The target was the Smr domain of endonuclease MutS2 from Finegoldia magna.

Target sequence: IDLRGKNIEEAIYELDKYIDDCVIVGLKKVNIIHGKGTGMLRKGIREYLRSDKRVKKIEDAGYNEGGLGATFIYLK

Starting minibinder sequence: MTVEERVRVGRKSRVPALRGKPGFTEELAHRVFDEAVAKAREKGKIRTRDNVLIEIAIITNLIQKAMRRAAQ

This is the structural model for those sequences.
Amino acid sequence: IDLRGKNIEEAIYELDKYIDDCVIVGLKKVNIIHGKGTGMLRKGIREYLRSDKRVKKIEDAGYNEGGLGATFIYLK
Amino acid sequence: MTVEERVRVGRKSRVPALRGKPGFTEELAHRVFDEAVAKAREKGKIRTRDNVLIEIAIITNLIQKAMRRAAQ
């Protein structure tokens, strides 16, 4: 899912719905593109994910996977 | 503006923005907001302007989730 260009509120709203859909279809690893920017969107998204009970693990993306502009999560 | 004033402004701006949507009631929205703010304070997340902006965004999502459940 690509969340670049959204404010934090919009991004969390869309991400929440997207994770629900992923759980329903059984996807276990999800890529979240948030961008680098000022870091506010990344910070907000990652804080939200740390408190989310559907999320098992949060990983940084490798260079070939989006680097600091992306985050991988594993769903329970 | 103090961080506490920012929390009050966030409450006064975000809760009314949800009026008219399925599952909204004043009681539900204010209860969820106040409970979530109390938890964020306990975890030390109400310290800076940027912290408050992030927490208000997260809390708005929590209210919307509660509204979706109430509308089912």
């Amino acid at each position: 899912i690509d969340l670049r260009g959204k404010n934090i509120e919009e991004a969390i709203y869309e991400l929440d719905k997207y994770i629900d859909d992923c759980v329903i279809v059984g996807l276990k690893k999800v890529n979240i593109i948030h961008g680098k920017g000022t870091g506010m969107l990344r910070k907000g998204i990652r804080e939200y994910l740390r408190s989310d009970k559907r999320v098992k693990k949060i990983e940084d993306a490798g260079y070939n996977e989006g680097g600091l502009g992306a985050t991988f999560i594993y769903l329970k | 503006m103090t961080v506490e004033e920012r929390v009050r402004v966030g409450r006064k701006s975000r809760v009314p923005a949800l009026r008219g949507k399925p599952g909204f009631t004043e009681e539900l929205a204010h209860r969820v907001f106040d409970e979530a703010v109390a938890k964020a304070r306990e975890k030390g997340k109400i310290r800076t302007r940027d912290n408050v902006l992030i927490e208000i965004a997260i809390i708005t999502n929590l209210i919307q989730k509660a509204m979706r459940r109430a509308a089912q």

All structures and binding effects described here were computed rather than measured, so however believable they seem, they remain predictions.

## Trial 1: A57L

The replacement A57L, in helix 3 of the binder, was expected to hurt relative to the starting design. Leucine added hydrophobic bulk where there had been only a methyl group. Neither version could be placed reliably on the target, so no contact explained the difference, and the starting design remained the running best.

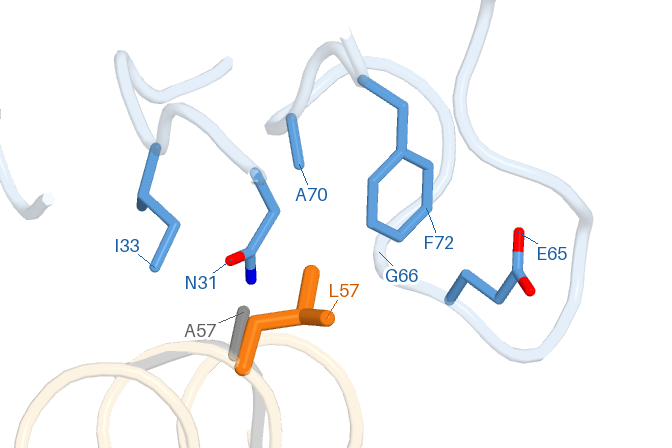
A57L near target N31, I33, E65, G66, A70 and F72, with the old binder laid onto the new pose, the old side chain in gray, the new one in orange and target residues in blue. The close-ups each come from a single predicted structure, whose polar contacts are dashed; a bond that most other predictions lack is treated as absent in the text.

## Trial 2: N61K

N61K, also in helix 3, was expected to hurt binding. It exchanged a short, neutral amide for a long, positively charged side chain. The binder's position was uncertain both before and after, which left the cause open.

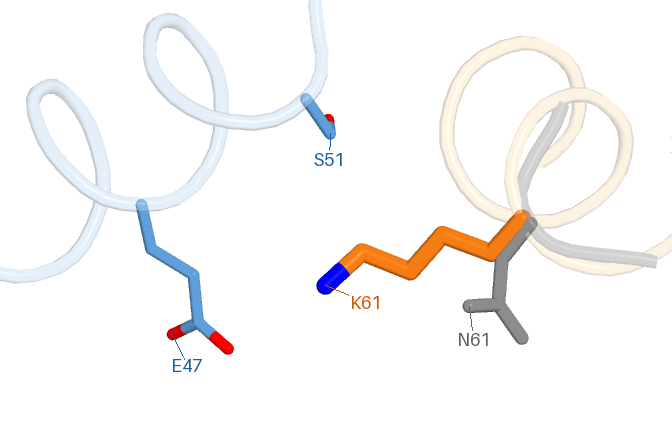
N61K with target E47 and S51, the old binder superimposed on the new pose.

## Trial 3: I58H

With I58H in helix 3, the expected effect was harmful. A branched hydrocarbon gave way to a more polar ring, but without a dependable arrangement of the two proteins, the loss could not be traced to any target residue.

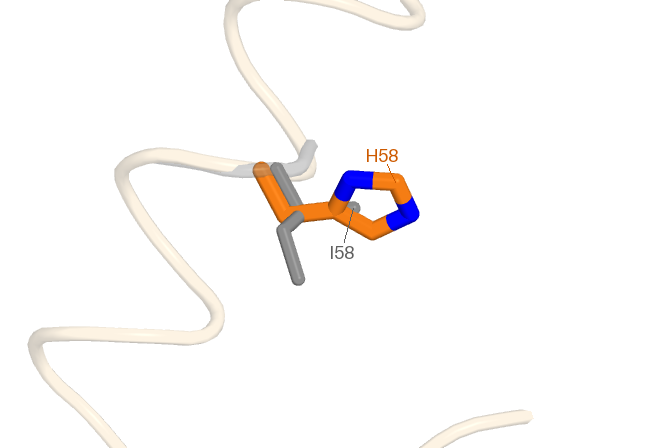
I58H with the old binder laid onto the new pose and no target residue near enough to draw.

## Trial 4: A57K

A57K put lysine into helix 3 and was expected to hurt. Both a charged and a hydrophobic replacement had now fared worse than alanine. That suggested a preference for a small residue, although the binding geometry was too uncertain to show why.

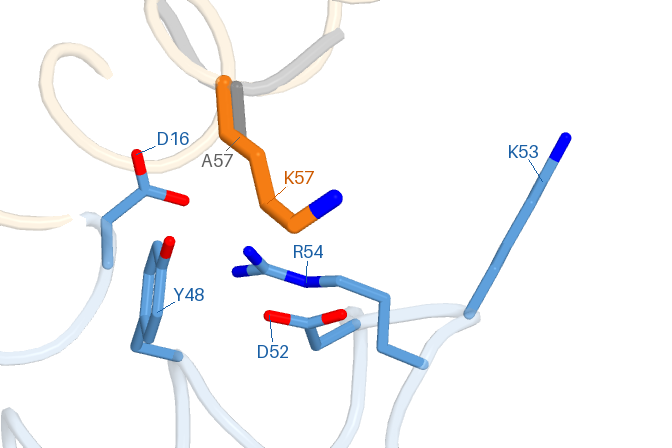
A57K with target D16, Y48, D52, K53 and R54, the old binder overlaid on the new pose.

## Trial 5: D50W

The next replacement, D50W early in helix 3, was expected to hurt as well. It removed a negative charge and supplied a large aromatic ring. Tryptophan can bury a great deal of surface, but here the binder still had no well-defined place on the target.

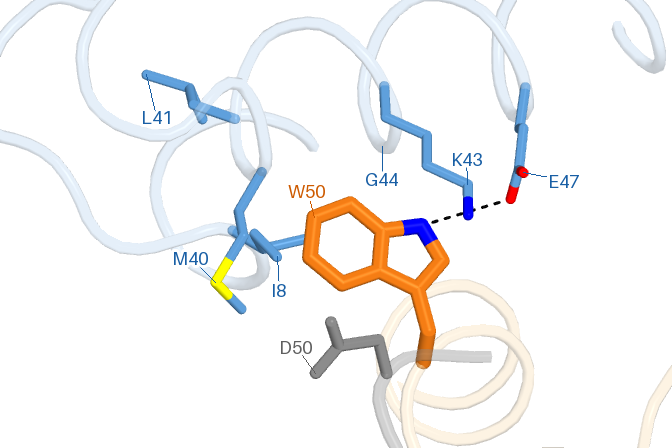
D50W with target I8, M40, L41, K43, G44 and E47.

## Trial 6: K45R

In the binder loop before helix 3, K45R was expected to hurt. Arginine kept the positive charge while spreading it over a broader, flatter group. No trustworthy contacts were available to explain why so conservative a change mattered.

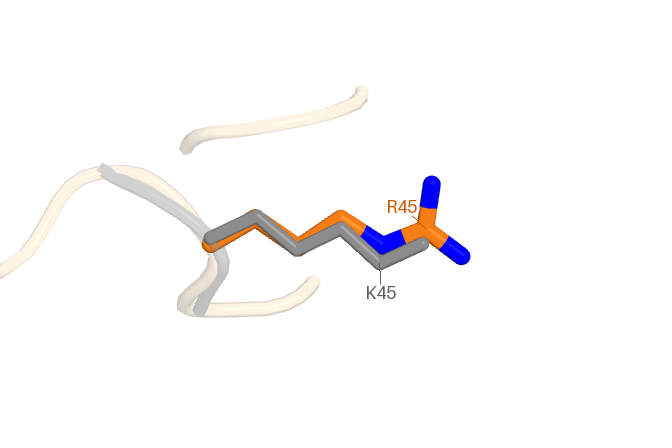
K45R with the old binder superimposed on the new pose and no target residue within drawing distance.

## Trial 7: E55K

Reversing a charge in helix 3 with E55K was expected to hurt. Such a reversal can alter interactions within a binder as well as across an interface. With both complexes poorly defined, these possibilities could not be separated.

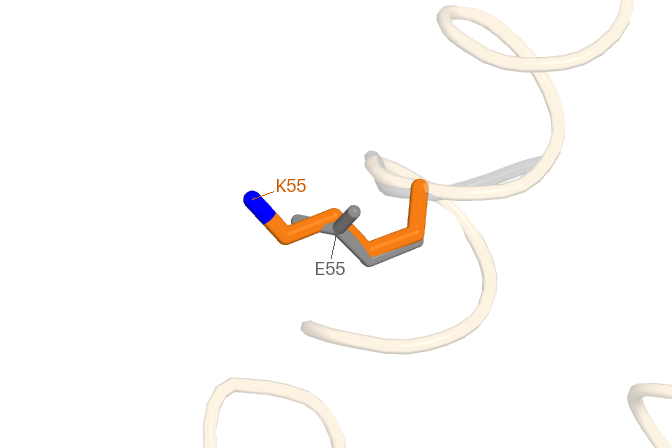
E55K with the old binder laid onto the new pose and no target residue close enough to show.

## Trial 8: R14Y

R14Y, in helix 1 of the binder, was expected to hurt binding. A flexible, positively charged side chain became a neutral aromatic one. Neither design docked convincingly, so the result had no clear structural explanation.

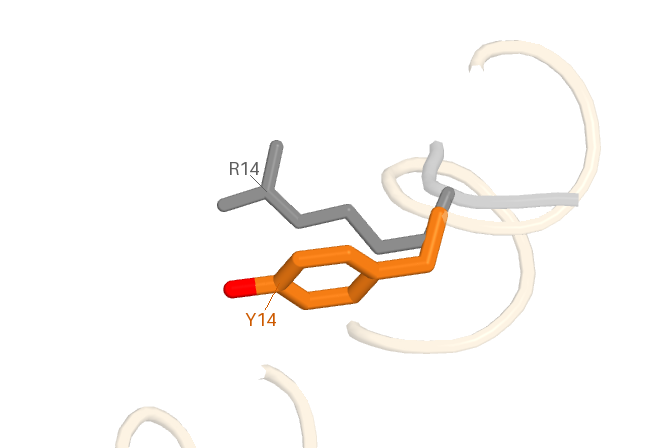
R14Y with the old binder overlaid on the new pose and no target residue nearby to draw.

## Trial 9: K65Y

Toward the end of helix 3, K65Y was expected to hurt. This too traded a positive charge for an aromatic ring, and the placement was again too doubtful to interpret. The running best was still the starting design.

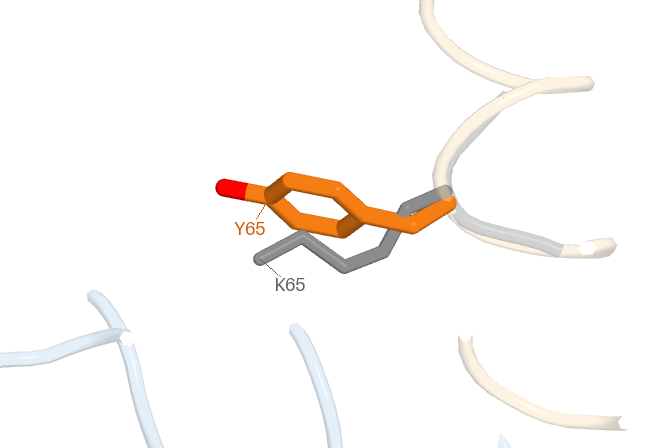
K65Y with the old binder laid onto the new pose and no target residue in drawing range.

## Trial 10: Q64H

Q64H, in helix 3, was expected to help greatly. With glutamine the binder had lacked a reliable placement, whereas with histidine it took up a defined position in which its H64 rested against target Y13.

A histidine ring offers a flat, fairly rigid surface to a tyrosine, and it has fewer rotatable bonds to immobilize than glutamine. This pairing plausibly helped to fix helix 3 against the target. Q64H was carried forward in the new running best.

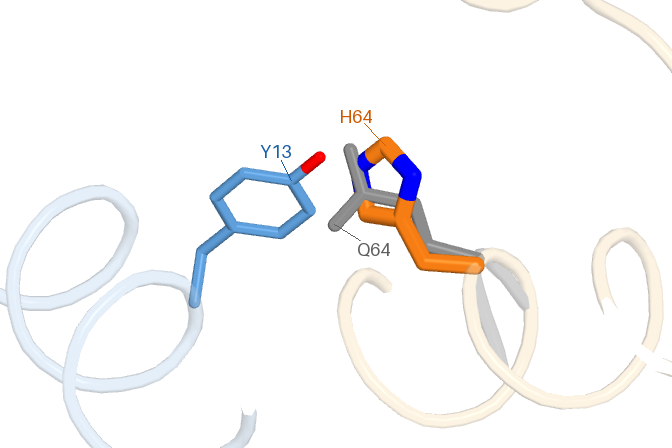
Q64H beside target Y13.

## Trial 11: K45L

The loop replacement K45L was expected to hurt severely. In the running best, binder K45 lay against target E47 and formed a salt bridge with it. With leucine, the complex was no longer well defined. Leucine could supply hydrocarbon surface but no charge, so the missing salt bridge was a likely cause. Charge might not have been the whole story, since arginine had also fared worse in the starting design.

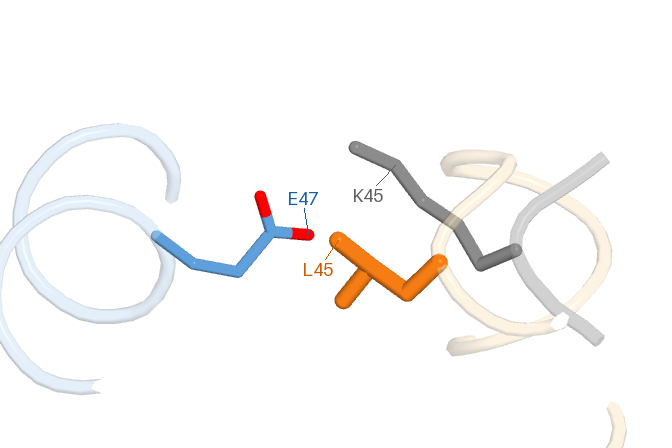
K45L and target E47, with the variant laid onto the earlier design's pose.

## Trial 12: R14Y

R14Y was tried again, now in the presence of binder H64, and was expected to hurt badly. This time there was a contact to interpret: R14 reached from binder helix 1 to form a salt bridge with target E9. Tyrosine could not pair with that negative charge in the same way, which may explain why the variant had no dependable position on the target.

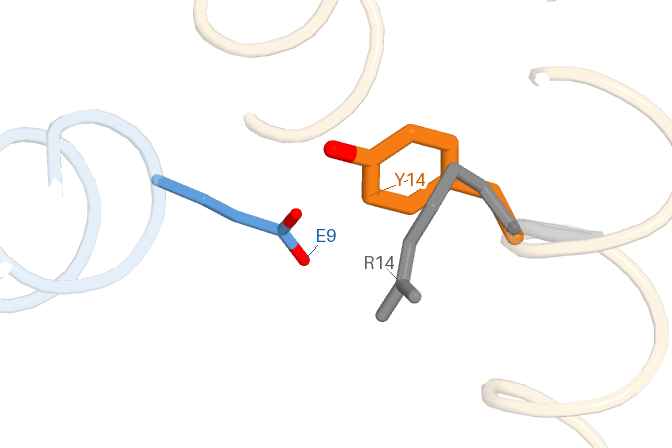
R14Y and target E9, with the variant superimposed on the earlier design's pose.

## Trial 13: T60V

In helix 3, T60V was expected to help. Both threonine and valine sat against target E9, so the contacts alone did not explain the gain. The two side chains have nearly the same size and branching, with a methyl in valine where threonine has a hydroxyl. Valine may have suited the hydrocarbon stem of the glutamate better, or avoided the cost of partly burying a polar group. T60V joined Q64H in the running best.

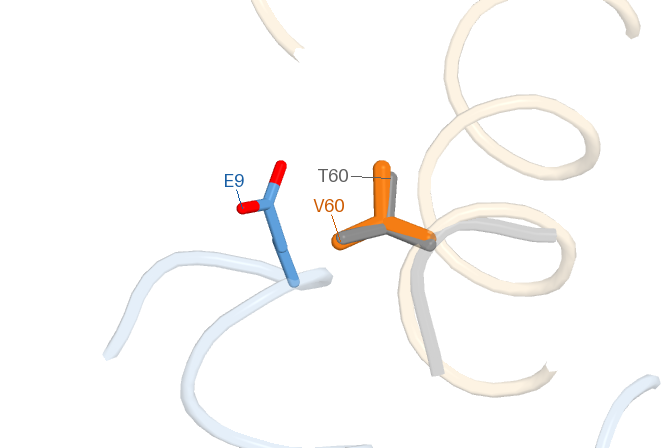
T60V beside target E9.

## Trial 14: I58Y

I58Y, in helix 3, was expected to hurt a great deal. Binder I58 had nestled against target E47 and Y48, and with tyrosine the binder's placement became uncertain. The longer, rigid ring probably fitted poorly in a space suited to isoleucine. Histidine had also been unfavorable here in the starting design, consistent with a preference for an aliphatic side chain over a polar ring.

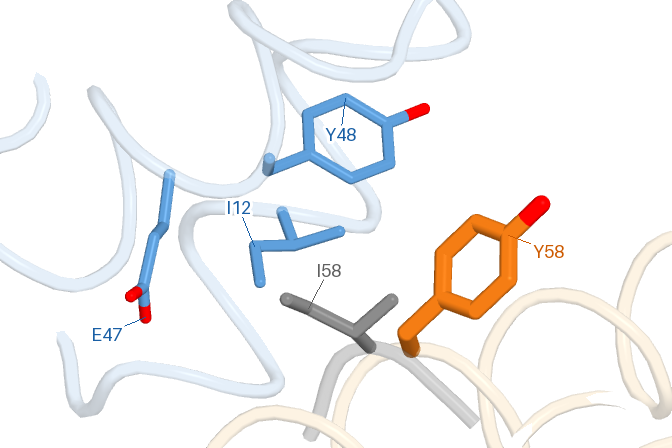
I58Y with target I12, E47 and Y48.

## Trial 15: E55Q

Binding was expected to benefit from E55Q, another helix 3 replacement. Binder E55 had held a negative charge close to that of target E47, whereas Q55 formed a hydrogen bond with the same residue. Glutamine has about the reach of glutamate, but its neutral amide can donate to a carboxylate, so a repulsion apparently became an attraction.

Lysine had not helped here in the starting design. The amide's length and geometry may therefore have mattered, though the different backgrounds limited the comparison. The running best now carried E55Q + T60V + Q64H.

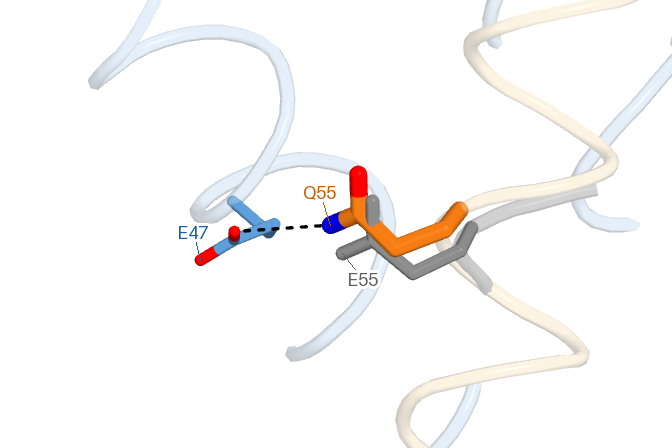
E55Q beside target E47.

## Trial 16: I54A

Shortening a helix 3 side chain with I54A was expected to hurt sharply. Binder I54 had fitted against target M40, K43, G44 and E47, while the alanine variant could not be positioned with any certainty. A glycine leaves an opening on a helix surface that a partner's side chain can fill. Isoleucine probably filled the space over target G44 and reached the nonpolar parts of its neighbors, a job for which alanine was too small.

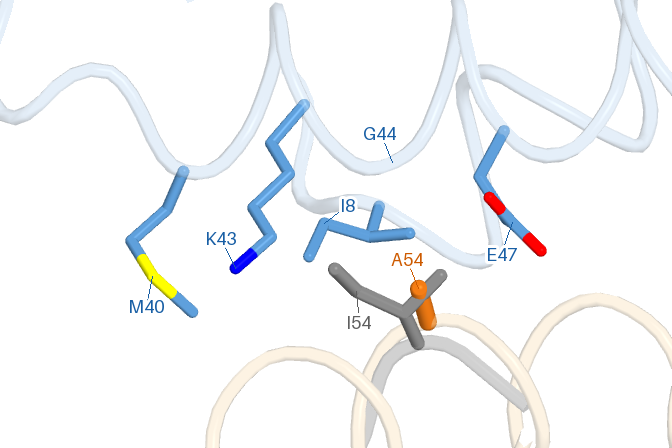
I54A with target I8, M40, K43, G44 and E47.

## Trial 17: K65L

K65L, late in helix 3, was expected to hurt greatly. Binder K65 had lain along target D16 and formed a salt bridge with it, despite being near the like charge of target R54. Leucine only grazed D16. Elsewhere, binder N61 lost its contact with target D16, while binder K45 gained close contact with target E47.

The weakened hold on target D16 seemingly outweighed both that gain and any relief from repulsion. The case showed why a charge near a like charge should be judged together with all its other partners.

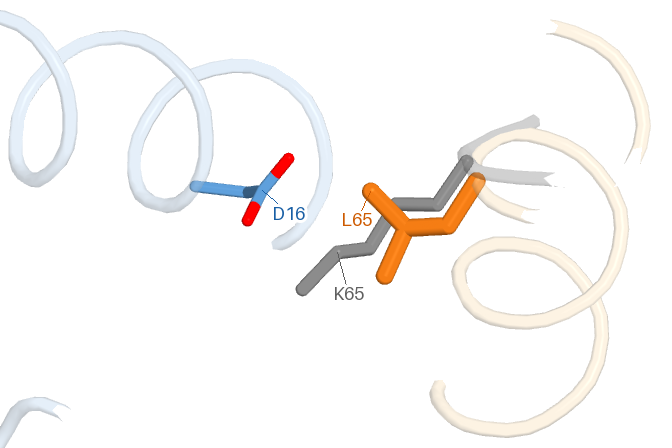
K65L beside target D16.

## Trial 18: N61K

When N61K was repeated in helix 3 of the running best, it was expected to hurt severely. Binder N61 had been tucked against target I12 and D16, and lysine left the complex without a reliable arrangement. A positive charge near an aspartate might have looked attractive, but the long side chain probably could not fit where the compact asparagine had. This reading also agreed with its earlier result in the starting design.

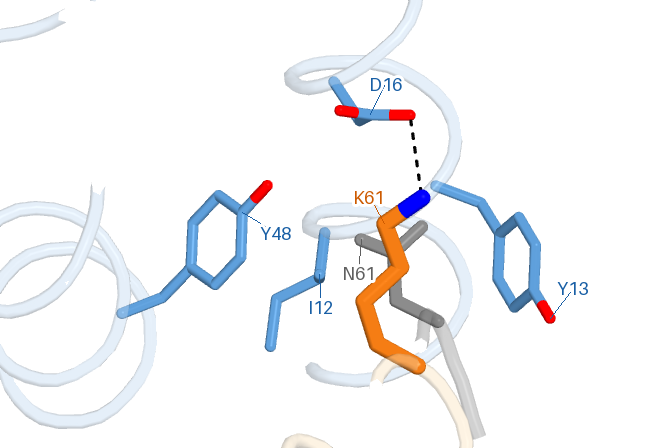
N61K with target I12, Y13, D16 and Y48.

## Trial 19: V60L

V60L, in helix 3, was expected to hurt by a wide margin. Valine had rested against target E9, whereas the leucine variant had no settled position. Leucine is also hydrophobic, but it is one carbon larger and branches farther from the backbone. Taken together, threonine, valine and leucine suggested a tight site that preferred a side chain both nonpolar and small. Valine was retained.

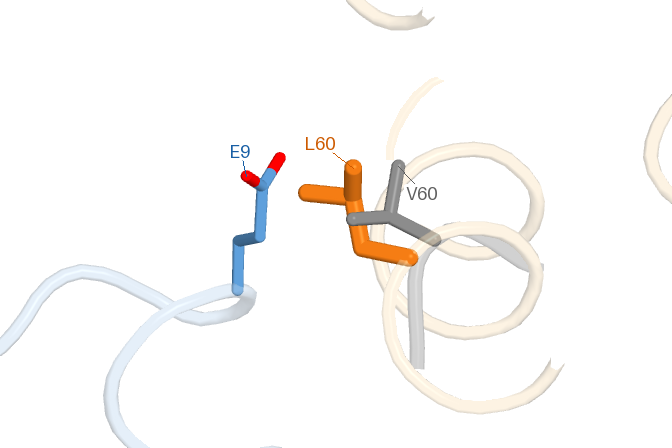
V60L and target E9, with the variant laid onto the earlier design's pose.

## The resulting design

The best design overall carried E55Q + T60V + Q64H. It had a confidently modelled interface and was expected to bind far better than the starting design.

Final sequence: MTVEERVRVGRKSRVPALRGKPGFTEELAHRVFDEAVAKAREKGKIRTRDNVLIQIAIIVNLIHKAMRRAAQ

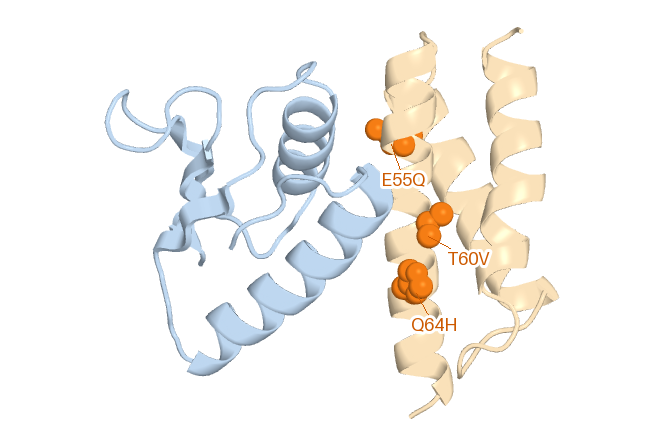
The whole final complex, with the target in pale blue, the binder in pale orange and the side chains changed by E55Q + T60V + Q64H as orange spheres.

## What this target wanted from a binder

The predictions favored an interface carried mainly by binder helix 3, laid against the target's helices with closely fitted side chains. Binder I54 supplied hydrophobic bulk over target M40, K43, G44 and E47, and binder I58 met target E47 and Y48. Compact residues were preferred at binder A57, V60 and N61, facing target I8, E9, I12 and D16. The ring of binder H64 against target Y13 accompanied the largest predicted gain.

Around these contacts, the predictions favored partners for the target's acidic residues: binder R14 for target E9, binder K45 and the neutral amide of Q55 for target E47, and binder K65 for target D16. Binder R68 also formed a salt bridge with target D16, but was never varied. Binder D50 touched target M40 and was tested only against tryptophan in the starting design.

The changes to avoid, according to the predictions, were removing the positive charge at binder positions 14, 45 or 65, putting either charge at 55, shrinking 54, introducing a polar ring at 58, and lengthening the side chains at 57, 60 or 61.